# A nanobody against a clostridial WXG100 protein

A phenylalanine, its aromatic ring set among asparagine and glutamine side chains, was the most distinctive residue of the helical site studied here. The site belonged to a WXG100 family type VII secretion target from Clostridia, and the binder was a nanobody (VHH).

Target sequence: MPGVSVESAAVESAISLCRQSIQQFNKASDDLNRKFQAAGTSWKDSKYQQLGGIVNECTRALSNPIKQLEECMTSLNALHKAIVEYEQTRVK

Starting nanobody: DVQLVESGGGLVQPGGSLRLSCAASGRTVSDYAMGWFRQAPGKEREFVVAINWQGRALDAVSLEGRFTISRDNAKNTVYLQINSLRPEDTAVYYCASLETKYGVIRILSSSYDYWGQGTLVTVSS

Backbone model:
């Protein structure tokens, strides 16, 4: 059956995993920010401000792996496009 | 030389709506987290809403969903839609951008590297 290769399927799977991982990191960061904000509706002292600094450092740390996954996805999408174009030139 | 220029502030009545604009130059807004902050007289600058490079938004819980961020990539501009305006929304509104490409949304103003000069919104009571 022409049109699908092991290489094309593997690249599609890798792209899907990168996208899923990015979504999970963004969700975790957003959830942490939301819970911190919700605590602040009744908690307003200097200890809450200290917690805000810690939350900020945690969310800052998540930006680097997300950036790396975005760059990886960009490369994988380019590779997938090249594979698909190669497969199309083989089909008569 | 990143520049952010806010506009659209003014005097509005309670219950009204207003849309603020933040025109950016020196960077592509769709590559960065962009945020809106505000500062009422005598208060610290507070988080309002932000949008990341993927279009995912996070708003301040205390503002009860009345503030919506959007962007127009062709105009390299970010917007703040303010609905159901209240007198306590009176503040200078600031647009801000993170330095880190593809960064997650940050809710502390100290995390943002570039700022506009602000636009004043006054809600008369």
């Amino acid at each position: 059956m022409p049109g699908v290769s092991v290489e094309s399927a593997a690249v599609e799977s890798a792209i899907s995993l990168c996208r899923q991982s990015i979504q999970q990191f963004n969700k975790a960061s957003d959830d942490l920010n939301r819970k911190f904000q919700a605590a602040g509706t009744s908690w307003k002292d200097s200890k809450y401000q200290q917690l805000g600094g810690i939350v900020n450092e945690c969310t800052r740390a998540l930006s680097n792996p997300i950036k790396q996954l975005e760059e990886c996805m960009t490369s994988l999408n380019a590779l997938h496009k090249a594979i698909v174009e190669y497969e199309q030139t083989r089909v008569k | 030389d990143v520049q952010l220029v806010e506009s659209g502030g003014g005097l509005v009545q309670p219950g009204g709506s207003l849309r603020l604009s933040c025109a950016a130059s020196g960077r592509t807004v769709s590559d960065y987290a962009m945020g809106w902050f505000r500062q009422a007289p005598g208060k610290e600058r507070e988080f309002v809403v932000a949008i990341n490079w993927q279009g995912r938004a996070l708003d301040a819980v205390s503002l009860e969903g009345r503030f919506t961020i959007s962007r127009d990539n062709a105009k390299n501009t970010v917007y703040l839609q303010i609905n159901s305006l209240r007198p306590e929304d009176t503040a200078v509104y600031y647009c801000a951008s993170l330095e880190t490409k593809y960064g997650v949304i940050r809710i502390l103003s100290s995390s943002y590297d570039y700022w506009g000069q602000g636009t004043l919104v006054t809600v008369s009571s």

Every structure and binding effect described here was computed, and none was measured. Residues are numbered sequentially along each chain, without an antibody numbering scheme. A script chose the swaps and made each candidate from the template, the best design up to that point.

## Candidate 1: N52D+I107D+L108D

N52D+I107D+L108D was predicted to bind far worse than the starting design. In the binder's CDR3, Ile107 had rested against target Asn33, Phe36 and Gln37, and Leu108 against target Asn56, while Asn52 in CDR2 only grazed target Asn26. The candidate could not be placed reliably. Burying carboxylates where aliphatic side chains had been was a plausible cost, though no single swap could be blamed.

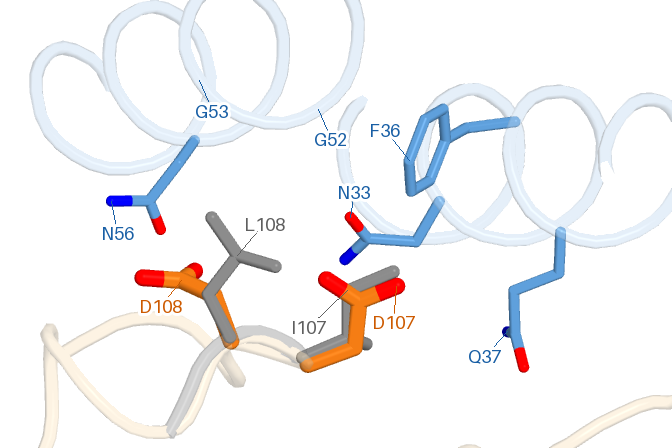
I107D+L108D laid onto the template's pose, with old side chains gray, new ones orange, and target residues, including Phe36, Gln37 and Asn56, blue. The close-ups each come from a single predicted structure, whose polar contacts are dashed; a bond that most other predictions lack is treated as absent in the text.

## Candidate 2: D59L+T100N+R106Q

D59L+T100N+R106Q scored above the starting design and became the template. In CDR3, Arg106 had hydrogen-bonded to target Asn56 but held its positive charge near target Arg60. The neutral Gln106 still lay against that arginine and hydrogen-bonded to target Thr59. Binder positions 59 and 100 made little or no contact in either form, so relief of repulsion seemed the likeliest explanation, although it was not tested alone.

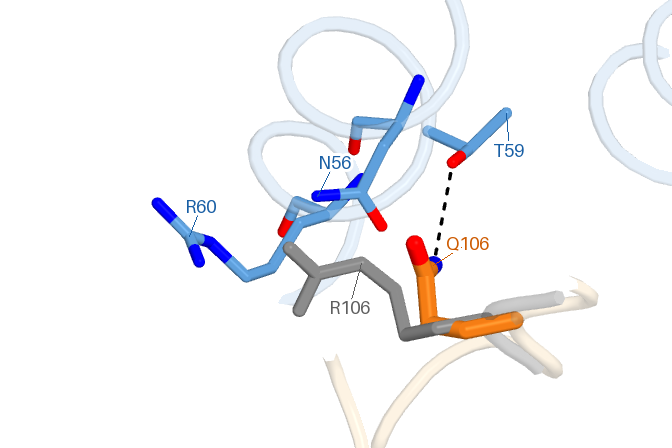
R106Q beside target Asn56, Thr59 and Arg60.

## Candidate 3: W53P+N100S+Q106Y

W53P+N100S+Q106Y came out far behind the template in the prediction. Trp53 in CDR2 had covered target Ile22 and Ile66 and hydrogen-bonded to Glu70, and proline kept none of this. Binder Tyr106 stayed against target Thr59 and Arg60 without glutamine's hydrogen bond, and binder position 100 still made no lasting contact. Either loss could have mattered, as could proline's constraint on the loop.

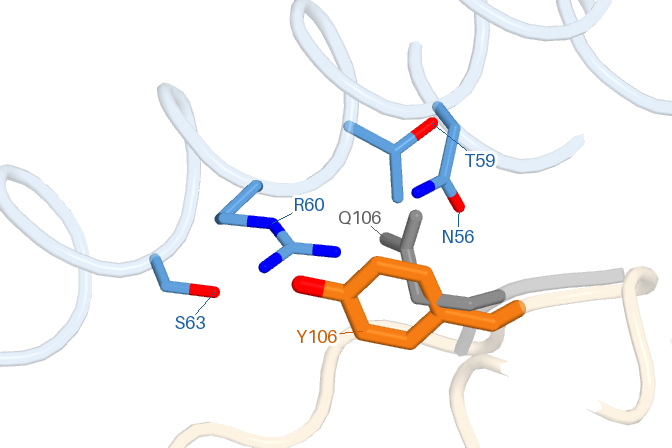
Q106Y among target Asn56, Thr59, Arg60 and Ser63.

## Candidate 4: I107R

I107R alone was expected to hurt binding severely. The binder's isoleucine had fitted against target Asn33, Phe36 and Gln37, whereas arginine yielded no dependable model of the complex. A long, charged side chain probably suited this uncharged patch poorly, particularly with target Arg34 nearby.

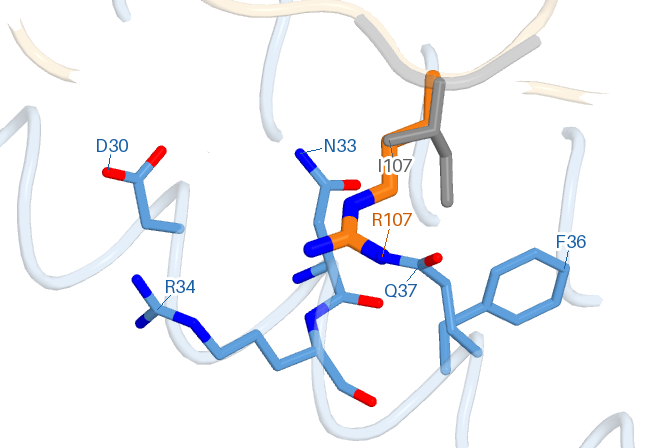
I107R laid onto the template's pose, near target Asn33, Arg34, Phe36 and Gln37.

## Candidate 5: I107Y

With I107Y, the nanobody underperformed the template in silico by a wide margin. Tyrosine only brushed target Asn33, Phe36 and Asn56, and gave up isoleucine's contact with target Gln37. Since an uncharged ring also fared badly, the position appeared to need a compact shape as well as nonpolar character.

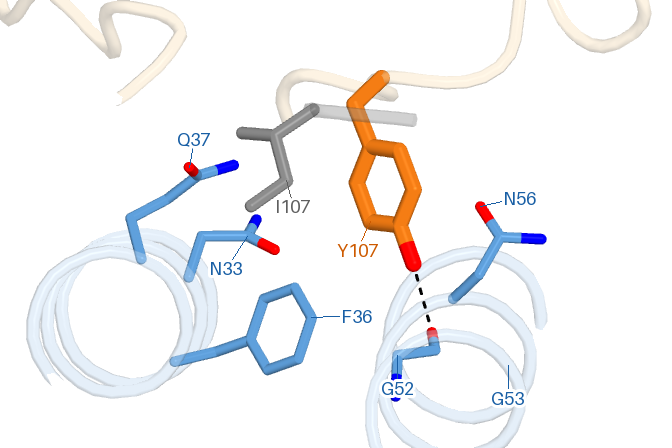
I107Y with target Asn33, Phe36, Gln37 and Asn56.

## Candidate 6: L58D+N100T+L108F

L58D+N100T+L108F was predicted to bind better and was carried forward. In CDR2, Leu58 had lain along target Asp30, Asn33 and Arg34; Asp58 formed a salt bridge with that arginine, despite the nearby negative charge of Asp30. Binder Phe108 extended leucine's contact with target Asn56 to Phe36 and Gly52, where the absence of a side chain could leave room for a ring. The binder's restored Thr100 made no lasting contact. The salt bridge and the broader packing could both have contributed.

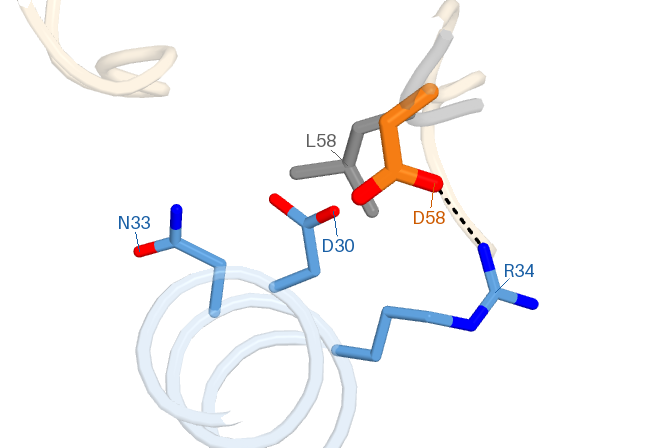
L58D facing target Asp30, Asn33 and Arg34.

## Candidate 7: W53T+D58Q+G103K

W53T+D58Q+G103K scored below the new template. Binder Thr53 lost tryptophan's contacts with target Ile22, Asn26, Ile66 and Glu70. Binder Gln58 traded the salt bridge to target Arg34 for hydrogen bonds to Asn33 and the Asp30 backbone. In CDR3, Lys103 reached much further than glycine, lying along target Ser63, Ile66 and Lys67 and pairing with Glu70, but these gains apparently did not offset the costs.

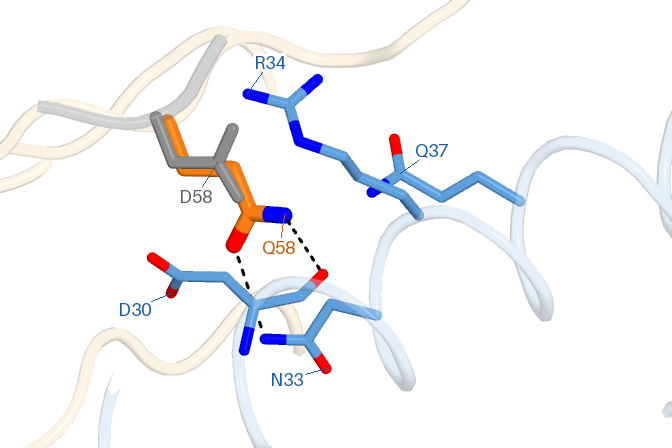
D58Q near target Asp30, Asn33, Arg34 and Gln37.

## Candidate 8: Q54N+R56K+Y102W

The prediction put Q54N+R56K+Y102W behind the template. The binder's shorter Asn54 lost the hydrogen bond to target Asn26, while its Lys56 preserved the salt bridge to target Asp30. In CDR3, Tyr102 had leaned on target Lys67 and Glu70, but tryptophan kept only the glutamate. Each swap was chemically conservative, yet the small losses of fit may have added up.

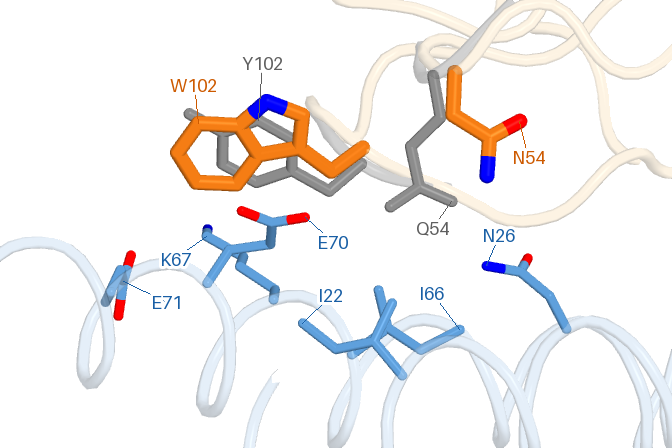
Y102W+Q54N with target residues including Asn26, Lys67 and Glu70.

## Candidate 9: Y102F+I105V+F108L

Y102F+I105V+F108L was predicted to bind worse. Binder Leu108 touched target Asn56 but no longer Phe36 or Gly52. The binder's Phe102 left target Lys67 for Ile22 and Asn26, and the whole pose shifted, drawing binder Trp53 away from target Ile66 and Glu70. Binder Val105 kept the hydrogen bond to target Asn33, which came from the backbone, so the other two swaps were the likelier causes.

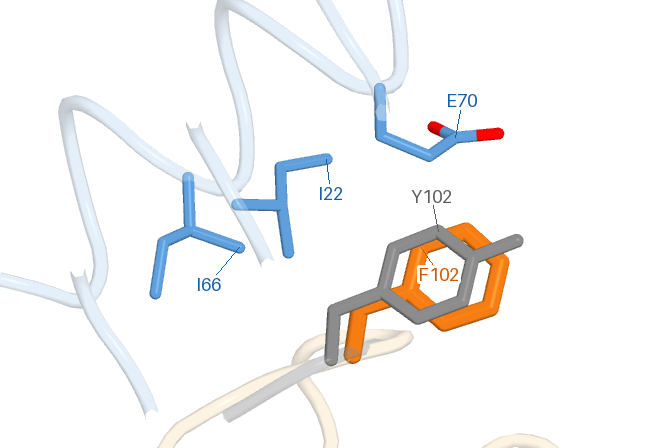
Y102F with the template laid onto the new pose, beside target Ile22, Ile66 and Glu70.

## Candidate 10: A33F

A33F outperformed the template in silico and replaced it. Neither alanine nor phenylalanine at this CDR1 position made lasting contact with the target. Elsewhere, binder Val104 gained contact with target Asn26 and Leu62, and binder Ser110 hydrogen-bonded to target Asn56. Binder Trp53 lost its contacts with target Ile22 and Ile66 and its hydrogen bond to Glu70. The ring may have repositioned the loops from within, but the contacts did not clearly explain the gain.

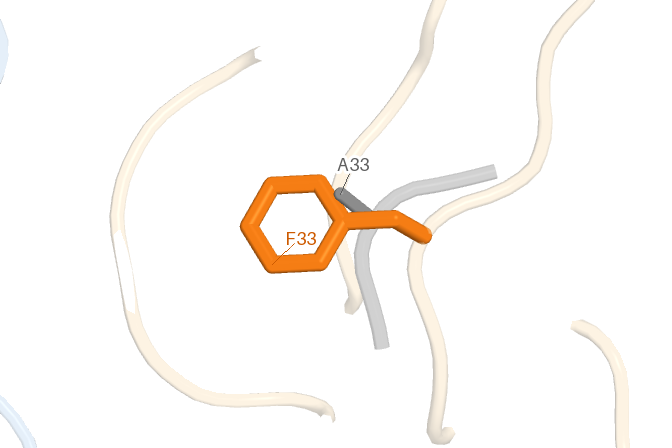
A33F, with no target residue close enough to be drawn.

## Candidate 11: Q54H+Q106Y+F108Y

Q54H+Q106Y+F108Y scored far below the template. Binder Gln106 had hydrogen-bonded to the side chain and backbone of target Thr59, and binder Phe108 had nestled among target Phe36, Gly52, Val55 and Asn56. Binder Gln54 had been marginal. No trustworthy pose emerged, so lost hydrogen bonds and a hydroxyl forced into a largely nonpolar patch remained only possible causes.

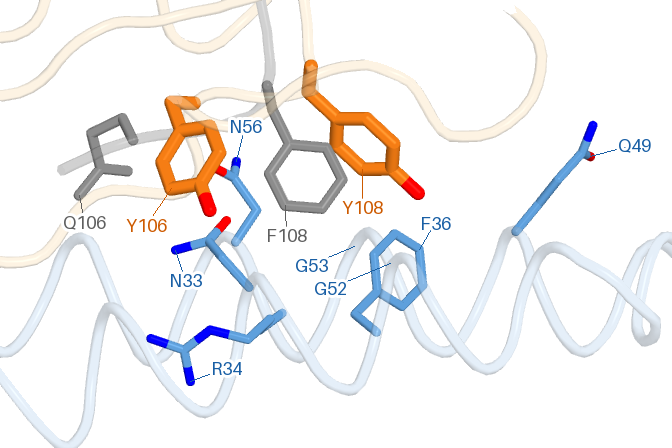
F108Y+Q106Y with target residues including Phe36, Gly52 and Asn56.

## Candidate 12: G103R+F108A+S111M

Together, G103R+F108A+S111M were expected to hurt binding greatly. The swaps removed the binder's Phe108 ring and its Ser111 hydroxyl, where serine had hydrogen-bonded to target Asn56 and Arg60. They also put a bulky arginine where binder Gly103 had skimmed target Asn26, Leu62, Ser63 and Ile66. The complex could not be modelled with confidence, and any of the three might have contributed.

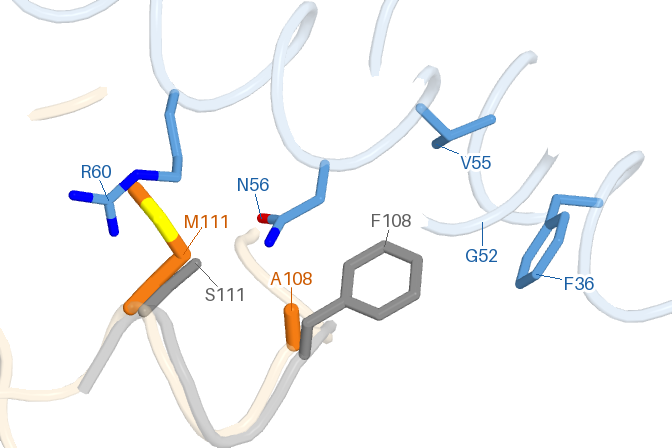
F108A+S111M laid onto the template's pose, near target Phe36, Val55, Asn56 and Arg60.

## Candidate 13: D58I+L59F+S111K

D58I+L59F+S111K underperformed in silico. Binder Ile58 touched target Asp30, but target Arg34 lost its salt bridges to both the replaced aspartate and framework Glu64. Binder Lys111 kept a hydrogen bond to target Asn56 but set a positive charge beside Arg60, while binder position 59 stayed peripheral. Poorer charge matching at both target arginines was a reasonable reading.

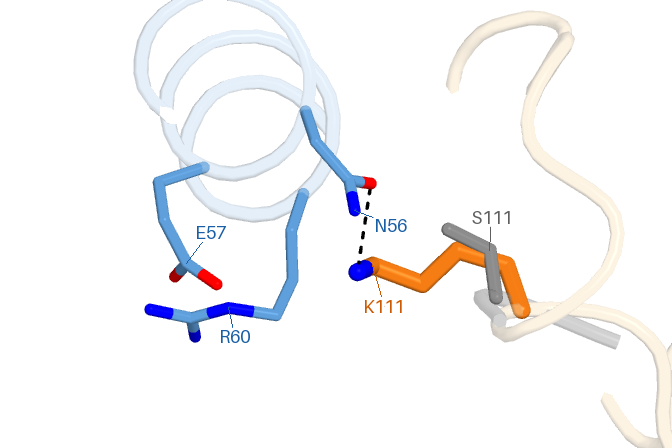
S111K next to target Asn56, Glu57 and Arg60.

## Candidate 14: F108T

F108T came out behind in the prediction. Threonine hydrogen-bonded to target Asn56 but gave up the ring's contacts with target Phe36, Gly52 and Val55. This single swap isolated the value of binder Phe108 and suggested that covering the nonpolar patch was worth more than an added polar bond.

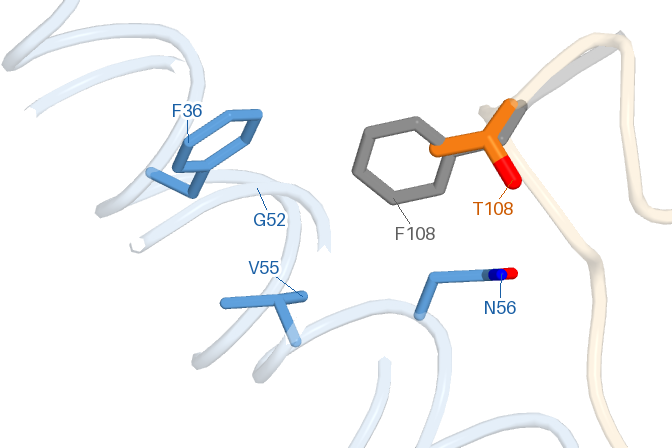
F108T against target Phe36, Gly52, Val55 and Asn56.

## Candidate 15: Y102M

The Y102M candidate was predicted to bind much worse. The binder's tyrosine had lain against target Lys67 and Glu70, whereas methionine only grazed target Arg60 and Ser63. New contacts from binder Trp53 and Gln54 to target Glu70 did not compensate. A flat ring with a polar tip probably suited those long, charged side chains better than a flexible thioether.

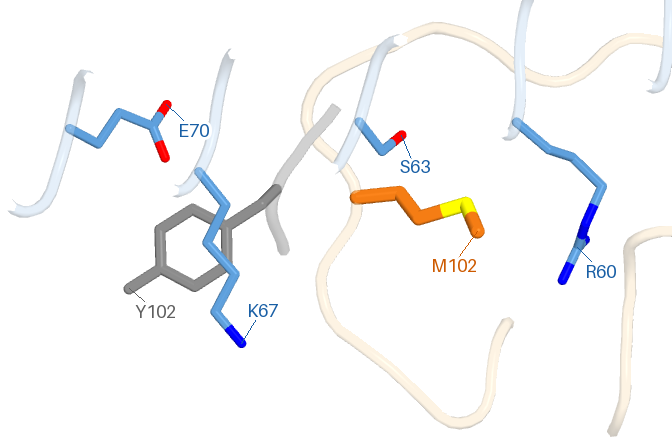
Y102M with target Arg60, Ser63, Lys67 and Glu70.

## Candidate 16: R56Y+D58Y+L59F

R56Y+D58Y+L59F scored about level with the template, which was retained. Binder Tyr56 replaced the salt bridge to target Asp30 with a hydrogen bond. Binder Tyr58 spread over target Asp30, Asn33 and Arg34, hydrogen-bonding to Gln37 and the Arg34 backbone, while binder Phe59 made scant contact. The new packing and hydrogen bonds seemed to balance the lost salt bridges, including that of framework Glu64.

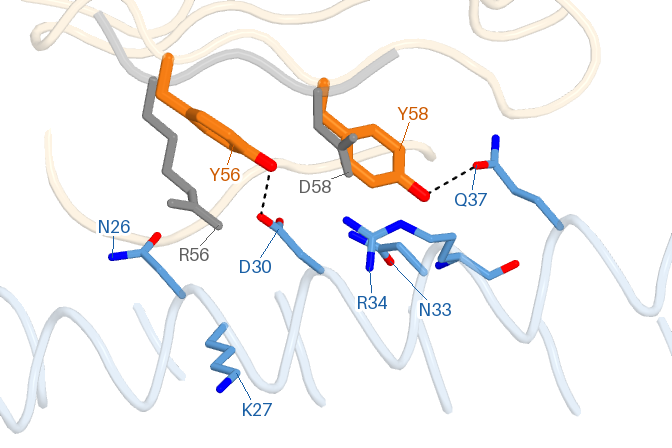
D58Y+R56Y with target residues including Asp30, Asn33, Arg34 and Gln37.

## Candidate 17: R56F+Y102W+S111M

R56F+Y102W+S111M fell far behind in the prediction. No reliable pose was found, so only the old contacts offered clues. Phenylalanine could not reproduce the salt bridge from binder Arg56 to target Asp30, and methionine was a poor substitute for the hydrogen bonds of binder Ser111. Tryptophan may also have disturbed the fit against target Lys67.

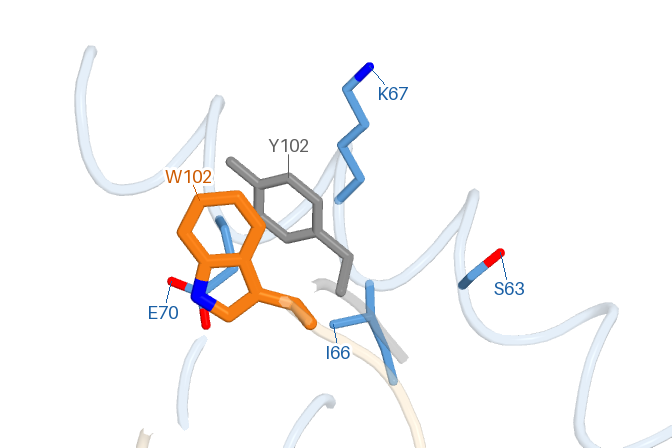
Y102W laid onto the template's pose, near target Ser63, Ile66, Lys67 and Glu70.

## The resulting design

Candidate 10 was the best design overall. It carried A33F+L58D+D59L+R106Q+L108F and was predicted to bind far better than the starting nanobody, with a confidently modelled interface.

Final sequence: DVQLVESGGGLVQPGGSLRLSCAASGRTVSDYFMGWFRQAPGKEREFVVAINWQGRADLAVSLEGRFTISRDNAKNTVYLQINSLRPEDTAVYYCASLETKYGVIQIFSSSYDYWGQGTLVTVSS

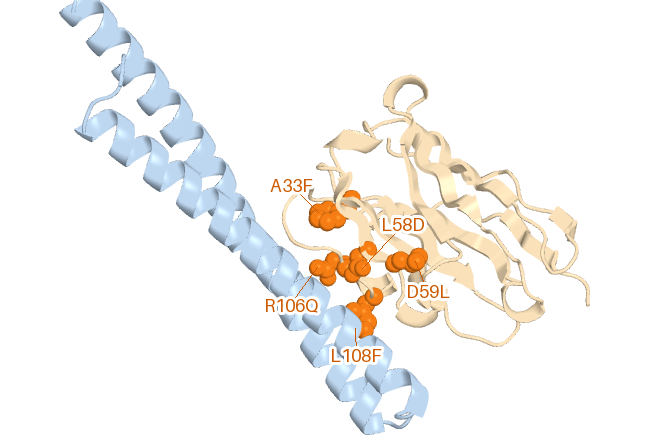
The whole final complex, with the target pale blue, the binder pale orange, and side chains that differ from the start as orange spheres.

## What the target wanted from a binder

The predictions favored an interface carried mainly by CDR3. Single swaps gave the firmest evidence: a compact, nonpolar Ile107 against target Asn33 and Gln37, an aromatic Phe108 over target Phe36, Gly52 and Val55, and Tyr102 along target Lys67 and Glu70. Binder Phe33 was also favored, apparently indirectly. Binder Val104 and the backbone of Ile105 supplied further contacts.

Around this core, combined swaps pointed less firmly to neutral hydrogen-bonding side chains at binder positions 106 and 111, facing target Asn56, Thr59 and Arg60. In CDR2, Arg56 and Asp58 complemented target Asp30 and Arg34, although a candidate with tyrosines at both positions did about as well.

The predictions disfavored charge or a bulky ring at binder position 107, smaller side chains at 108, and the replacements tried for Tyr102. Positive charge beside target Arg60 also appeared best avoided.